The target is NADPH-dependent 7-cyano-7-deazaguanine reductase from Pseudomonadota.

Target sequence: MAKTAKKSSPRTPPRQRPMPPNPPTAPSKELHVFPNPAPERDYVIQFQIPEFTCLCPLTGQPDFAHFTIDMIADGLCVELKSLKMYMWSFRDEGAFHEKVTNDILGKIVETTAPRFARITARWYVRGGIYTNVVAEHRKKGWKPEPLVVLPQHATERGLPT

Starting minibinder: GEEVELFVRIRKEGDIFKAYAYYRDEDGNIYLLNKVNFGAKDFKDKPYTVYKYAKKLLRSYAETYDISNYKIDDRFEYEEVN

The two are predicted to dock like this:
């Protein structure tokens, strides 16, 4: 049974896929990674995506959200331009708020294996209801050091809380 | 153990090392789990370095998908495409 592992491997399958366009301005589901420059410390990277758009799967009308992604990298960081193109790739897709929020977290986790990741999606009002979806990932065995509590004036947008 | 295998193949396409993570079931069927793009210059054009990072991702996939009985095929497989 193990003898088939080498031959059943899809050695050339990537060439069988449609040629992905990879111009700098096109949306893409492909994230790019680079090595964490400071793996010796737990530092927070916060991405804010204030103009996220996708479609309501039931009506086809646009949905809007402000996404915040907080992560503590292990060995790999997400390259910012690829993240921008990835988030933009949802603009013509129908998706429930809960699903797209969790799918994005899942993509980041499977691409970088972070020590910690949290996604917060603040969906614009629909039908008189605001929806916030928050999800987290913690790598097994990660033991964070206690954070120093700082004065609240440092909680402005684009700053860690 | 040898029933389910996880493995990585690295393929350089231009300035990118593409790391493909595969799952081979006990019947020998192969499924693509994920593809991650590594900037080749960010890893100093060293495919073995990329392989080491990509191999660590396999353990994270096993955890994420609750794969408890697996074996990592530790062969370094690298291909350059122009």
């Amino acid at each position: 049974m193990a003898k088939t592992a080498k031959k059943s491997s899809p050695r050339t399958p990537p060439r069988q896929r449609p040629m992905p366009p990879n111009p700098p301005t096109a949306p893409s589901k492909e994230l790019h990674v680079f090595p964490n420059p400071a793996p010796e410390r737990d530092y927070v990277i916060q991405f804010q995506i204030p103009e996220f758009t996708c479609l309501c799967p039931l009506t086809g009308q646009p949905d809007f959200a402000h996404f915040t992604i907080d992560m503590i990298a292990d060995g790999l960081c997400v390259e910012l331009k690829s993240l921008k193109m990835y988030m933009w790739s949802f603009r013509d897709e129908g998706a429930f708020h809960e699903k797209v929020t969790n799918d994005i977290l899942g993509k980041i986790v499977e691409t970088t294996a972070p020590r910690f990741a949290r996604i917060t999606a603040r969906w614009y009002v629909r039908g008189g209801i605001y929806t916030n979806v928050v999800a987290e990932h913690r790598k097994k065995g990660w033991k964070p050091e206690p954070l120093v509590v700082l004065p609240q004036h440092a909680t402005e947008r684009g700053l860690p809380t | 153990g040898e029933e389910v295998e996880l493995f990585v193949r690295i393929r350089k396409e231009g300035d990118i090392f593409k790391a493909y993570a595969y799952y081979r079931d006990e019947d020998g069927n192969i499924y693509l789990l994920n593809k991650v793009n590594f900037g080749a210059k960010d890893f100093k054009d060293k495919p073995y370095t990329v392989y080491k990072y990509a191999k660590k991702l396999l353990r994270s996939y096993a955890e994420t998908y609750d794969i408890s009985n697996y074996k990592i095929d530790d062969r370094f497989e690298y291909e350059e495409v122009n």

Every structure and binding outcome here comes from a computed prediction, and none was measured.

The first variant paired R9Q, in the binder's first strand, with Y61H in its helix. Arg9 had no lasting contact with the target, while Tyr61 lay against the target's Glu110 and hydrogen-bonded to its backbone. Predicted binding was essentially unchanged, so the starting design remained the current lead. The binder shifted, Gln9 stayed free of the target, and His61 only grazed Glu110. The tyrosine's hydrogen bond therefore seemed dispensable.

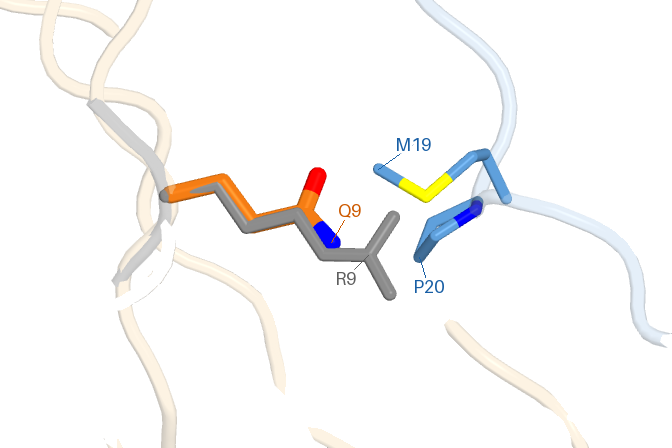
R9Q is shown with the target's Met19 and Pro20, with the old side chain in gray, the new one in orange and target residues in blue. Here and below, any dashes link polar atoms that lie close in one sampled model; the text follows the consensus of the predictions, so the two can differ.

Next came R11V and K35R. The binder's Arg11, in the first strand, had no regular partner on the target, whereas Lys35, in the third, formed a salt bridge with the target's Glu30. Predicted affinity stayed about level, and neither substitution was kept. In the adjusted pose, Val11 remained unengaged, Arg35 rested on Glu30 and preserved the salt bridge, and the binder's Tyr31 met the target's Arg15. Either positive side chain appeared able to serve the glutamate.

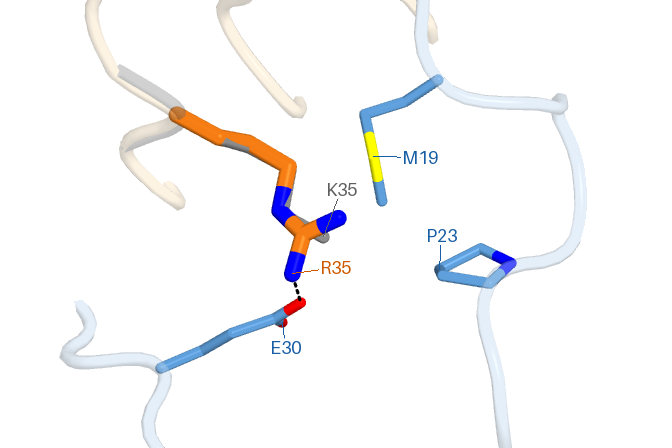
K35R is shown with the target's Met19, Pro23 and Glu30.

E5K reversed a charge in the first strand, where the binder's Glu5 made no consistent contact with the target. It made little difference to predicted binding and was set aside. Lys5 found no partner either, although the binder moved and its Tyr31 again reached the target's Arg15. The charge was probably too far from the interface to matter.

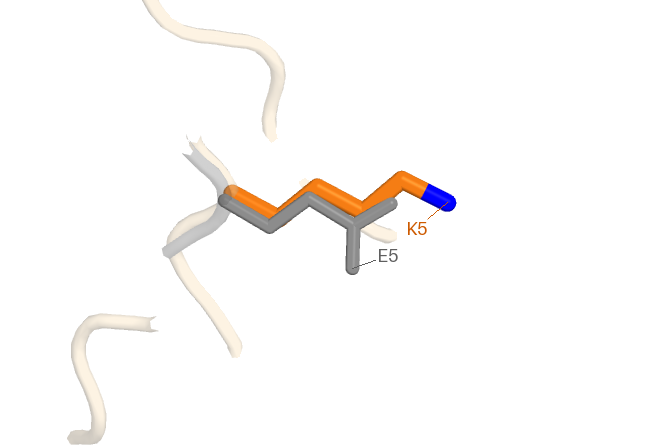
E5K is shown with no target residue close enough to be drawn.

Another variant replaced two aromatic residues through F38M and Y61L. Phe38, in the binder's third strand, sat against the target's Val33 and Leu76, and Tyr61 held the target's Glu110. Predicted binding was weaker, and the current lead stood. With the binder repositioned, Met38 touched Val33 but lost Leu76. Leu61 kept contact with Glu110 without the hydrogen bond, and the binder's Ser60 met the target's Ala113. A flexible methionine may bridge two hydrophobic side chains less well than a broad ring, though this pair alone could not assign the blame.

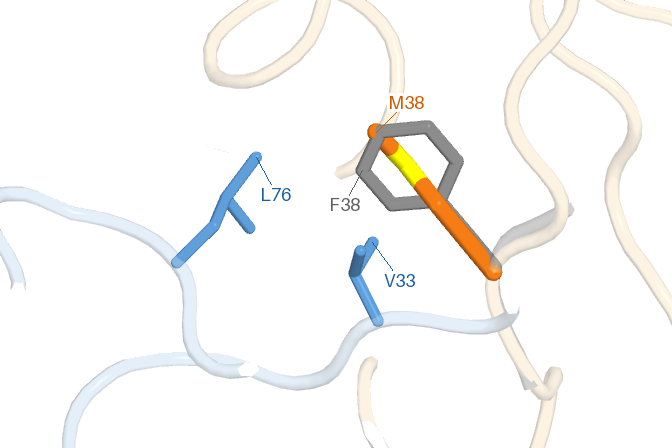
F38M is shown with the target's Val33 and Leu76.

F38Y was then combined with D42G. The binder's Phe38 spanned the target's Val33 and Leu76, and Asp42, in the following loop, leaned on the target's Phe34. Predicted affinity was far lower, and both substitutions were dropped. No reliable bound arrangement emerged, so there were no new contacts to read. The added hydroxyl may have been poorly accommodated among nonpolar groups, or glycine may have loosened the loop while removing a contact.

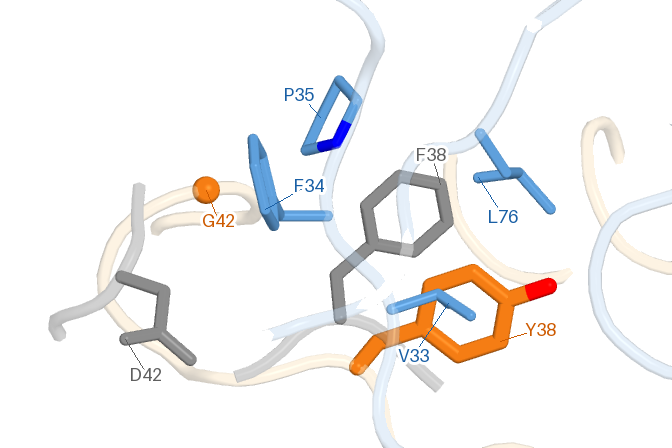
F38Y and D42G are shown with the target's Val33, Phe34, Pro35 and Leu76.

N37P and F38M altered neighbors in the binder's third strand. Asn37 hydrogen-bonded to the target's Glu30 and His32, lay against that histidine, and paired backbone to backbone with Leu31 and Val33. Phe38 covered the target's Val33 and Leu76. The combination was predicted to destabilize the complex severely and was not carried forward. The binder could not be placed with any certainty. Proline lacks a backbone amide hydrogen and fits poorly within a strand, so it plausibly disrupted the pairing, on top of any cost from the methionine.

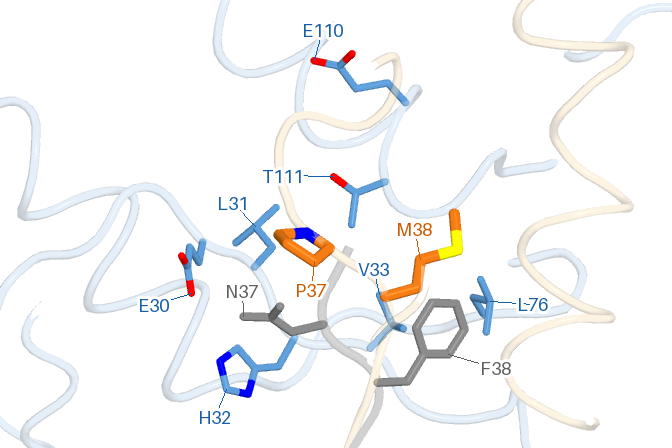
N37P and F38M are shown with the target's Glu30, Leu31, His32, Val33, Leu76, Glu110 and Thr111.

Y20E put an acid in the second strand, where the binder's Tyr20 had no persistent target contact. Predicted binding was about the same, leaving the current lead in place. Glu20 did not engage the target, but as the pose changed, the binder's Lys18 formed a salt bridge with the target's Glu30, and its Leu57 touched the target's Thr111. The contacts do not explain why these additions brought no gain.

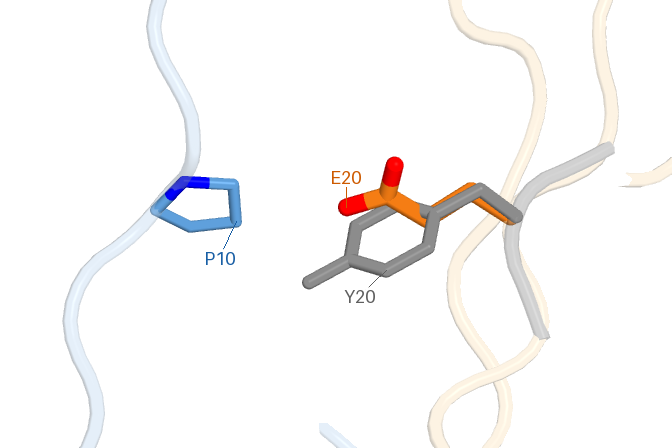
Y20E is shown with the target's Pro10.

N34S and Y61L changed two binder residues that hydrogen-bonded to the backbone of the target's Glu110, Asn34 from the third strand and Tyr61 from the helix. There was no appreciable change in predicted affinity, and the pair was not adopted. In the shifted complex, Ser34 only brushed Glu110, Leu61 rested against it, and the binder's Ser60 picked up the target's Ala113. Neither hydrogen bond looked essential. The tolerance of Y61L here also made F38M the likelier cause of the loss when those two were combined.

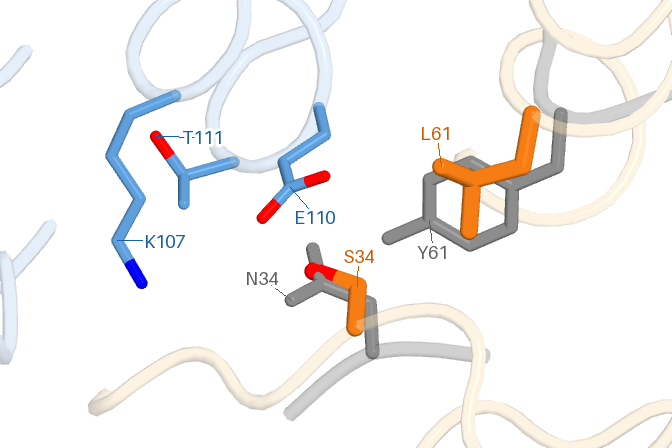
N34S and Y61L are shown with the target's Lys107, Glu110 and Thr111.

The next variant carried N34K and N37V. The binder's Asn34 bonded to the backbone of the target's Glu110, while Asn37 engaged the target segment from Glu30 to Val33. Predicted binding was sharply reduced, so the current lead was retained. There was no trustworthy pose to inspect. Valine suits a strand but cannot make asparagine's side-chain hydrogen bonds, and a long, charged lysine may have fitted badly where a small serine was tolerated. Either or both could have been responsible.

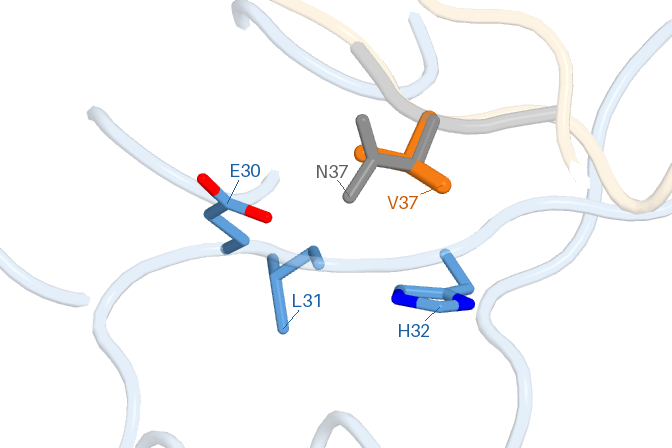
N37V is shown with the target's Glu30, Leu31 and His32.

F38V and L57T involved two binder residues that shared the target's Leu76. Phe38 also touched the target's Val33, and Leu57 reached from the helix to the target's Thr112 and Ala113. This variant had much lower predicted affinity and was discarded. Its position on the target was unresolved. Both replacements are smaller and branch close to the backbone, and threonine is also polar, so they probably left the hydrophobic patch poorly filled.

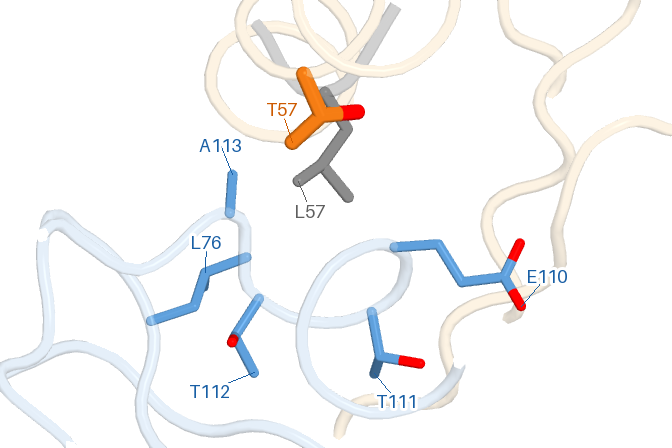
L57T is shown with the target's Leu76, Glu110, Thr111, Thr112 and Ala113.

F43Y added a hydroxyl to the binder's Phe43, a loop residue nestled against the target's Phe34, Pro35 and Leu76. Predicted binding became far weaker, and phenylalanine stayed. Although no dependable structure of the complex resulted, the loss could be traced to a single substitution. The ring likely occupied a snug, nonpolar site with no room or hydrogen-bonding partner for a hydroxyl.

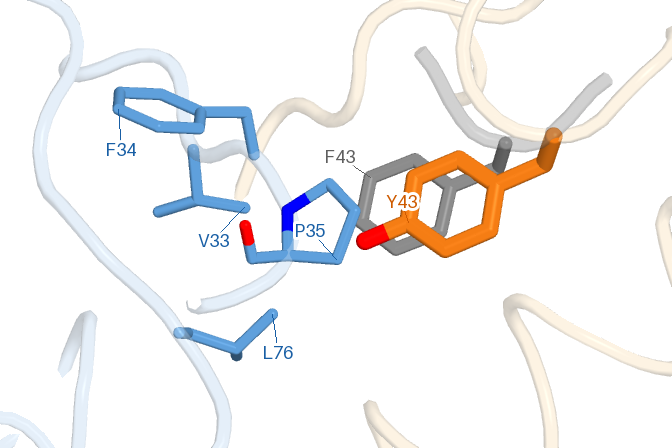
F43Y is shown with the target's Val33, Phe34, Pro35 and Leu76.

R9A shortened the binder's Arg9, which had no stable hold on the target. Predicted affinity hardly moved, and the current lead was unchanged. The pose shifted, but Ala9 formed no lasting contact. Together with the earlier glutamine, this suggested that the interface asked little of this position.

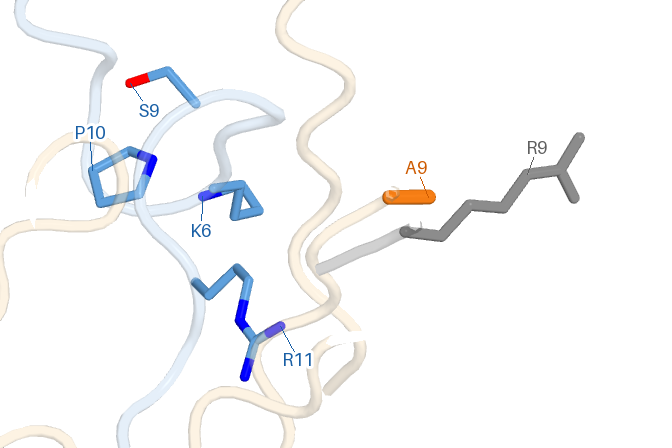
R9A is shown with the target's Lys6, Ser9, Pro10 and Arg11.

G39I introduced a side chain in the third strand, where the binder's Gly39 had only skimmed the target's Val33. Predicted binding was much stronger, and this variant became the current lead. The binder settled into a new position, with Ile39 against the target's His32 and Glu79 and a backbone hydrogen bond joining it to Val33. Isoleucine favors an extended backbone far more than glycine does, so it may have steadied the strand pairing while also covering more of the target's surface.

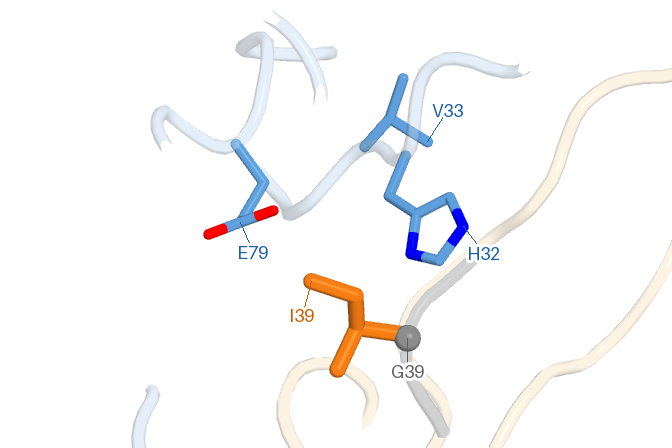
G39I is shown with the target's His32, Val33 and Glu79.

On that background came N37M and E63L. In the current lead, Asn37 hydrogen-bonded to the target's Glu30, touched His32 and paired with the backbone of Val33. Glu63, in the binder's helix, lay against the target's Lys140. Predicted affinity was lower, and neither substitution was kept. In the altered pose, Met37 preserved the Val33 backbone bond and contacted Glu30, Leu31 and His32, but lost the hydrogen bond to Glu30. Leu63 had no regular partner. Extra nonpolar contact apparently failed to make up for the lost hydrogen bond, the lost acid near Lys140, or both.

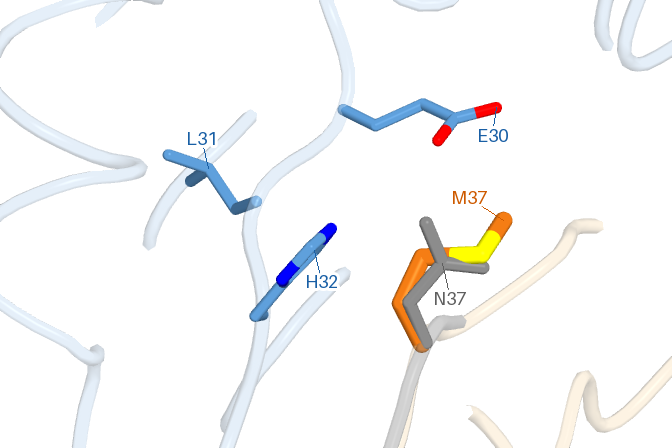
N37M is shown with the target's Glu30, Leu31 and His32.

S60D and T64I both lay in the binder's helix. Ser60 made only glancing contact with the target's Ala113 and Lys139, and Thr64 had no sustained contact. Predicted binding improved, and the pair joined G39I in the current lead. Asp60 rested on Ala113 and formed a salt bridge with Lys139, while Ile64 met the target's Val109. As the pose adjusted, the binder's Glu63 hydrogen-bonded to the backbone of the target's Lys140, and its Tyr65 both touched and hydrogen-bonded to the target's Glu110. The binder's Asn34 lost its packing against Glu110 but kept its hydrogen bond. Charge pairing and added hydrophobic contact could each have helped, though neither substitution was tested alone.

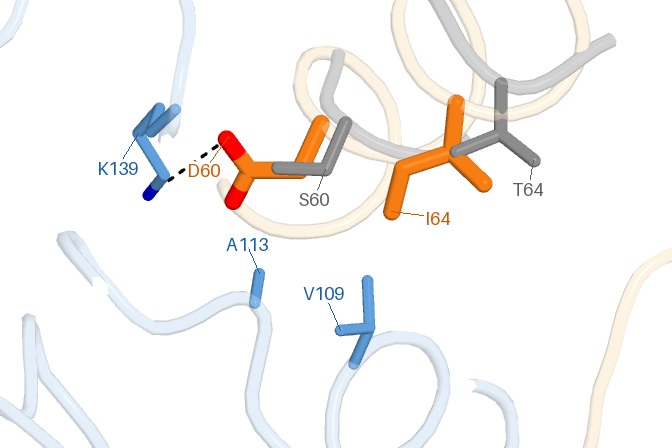
S60D and T64I are shown with the target's Val109, Ala113 and Lys139.

The best design of the series carried G39I, S60D and T64I, and had a confidently modelled interface and far higher predicted affinity than the start.

Its sequence: GEEVELFVRIRKEGDIFKAYAYYRDEDGNIYLLNKVNFIAKDFKDKPYTVYKYAKKLLRDYAEIYDISNYKIDDRFEYEEVN

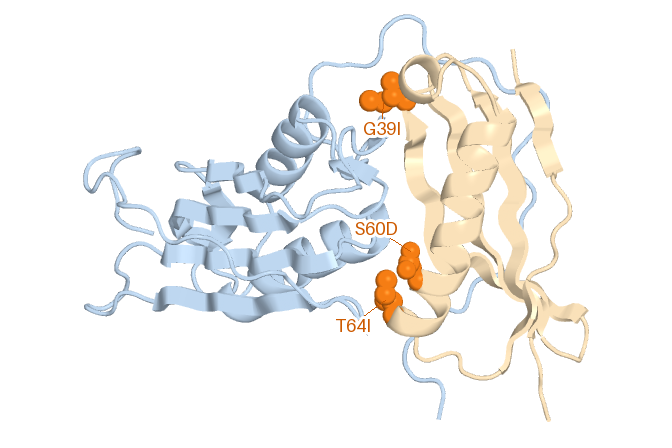
The whole final complex is shown with the target in pale blue, the binder in pale orange and the side chains changed by G39I, S60D and T64I as orange spheres.

For this target, the predictions favor a binder whose third strand pairs with the target's backbone around Val33. On the binder, that means isoleucine rather than glycine at position 39, and asparagine at 37 to hydrogen-bond with the target's Glu30, which either lysine or arginine at 35 can also reach. The target's hydrophobic patch of Val33, Phe34, Pro35 and Leu76 was best served by phenylalanines at binder positions 38 and 43, with leucine at 57. Along the helix, the favored combination is aspartate at 60 facing the target's Lys139 and isoleucine at 64 facing its Val109, with glutamate retained at 63.

The clearest thing to avoid is tyrosine at binder position 43. Every variant that replaced the binder's Asn37, Phe38 or Leu57 also had weaker predicted binding, though each carried two substitutions. The changes tried at binder positions 5, 9, 11 and 20 offered no gain, and the hydrogen bonds from positions 34 and 61 to the target's Glu110 appear to matter less than the strand pairing and the hydrophobic contacts beside it.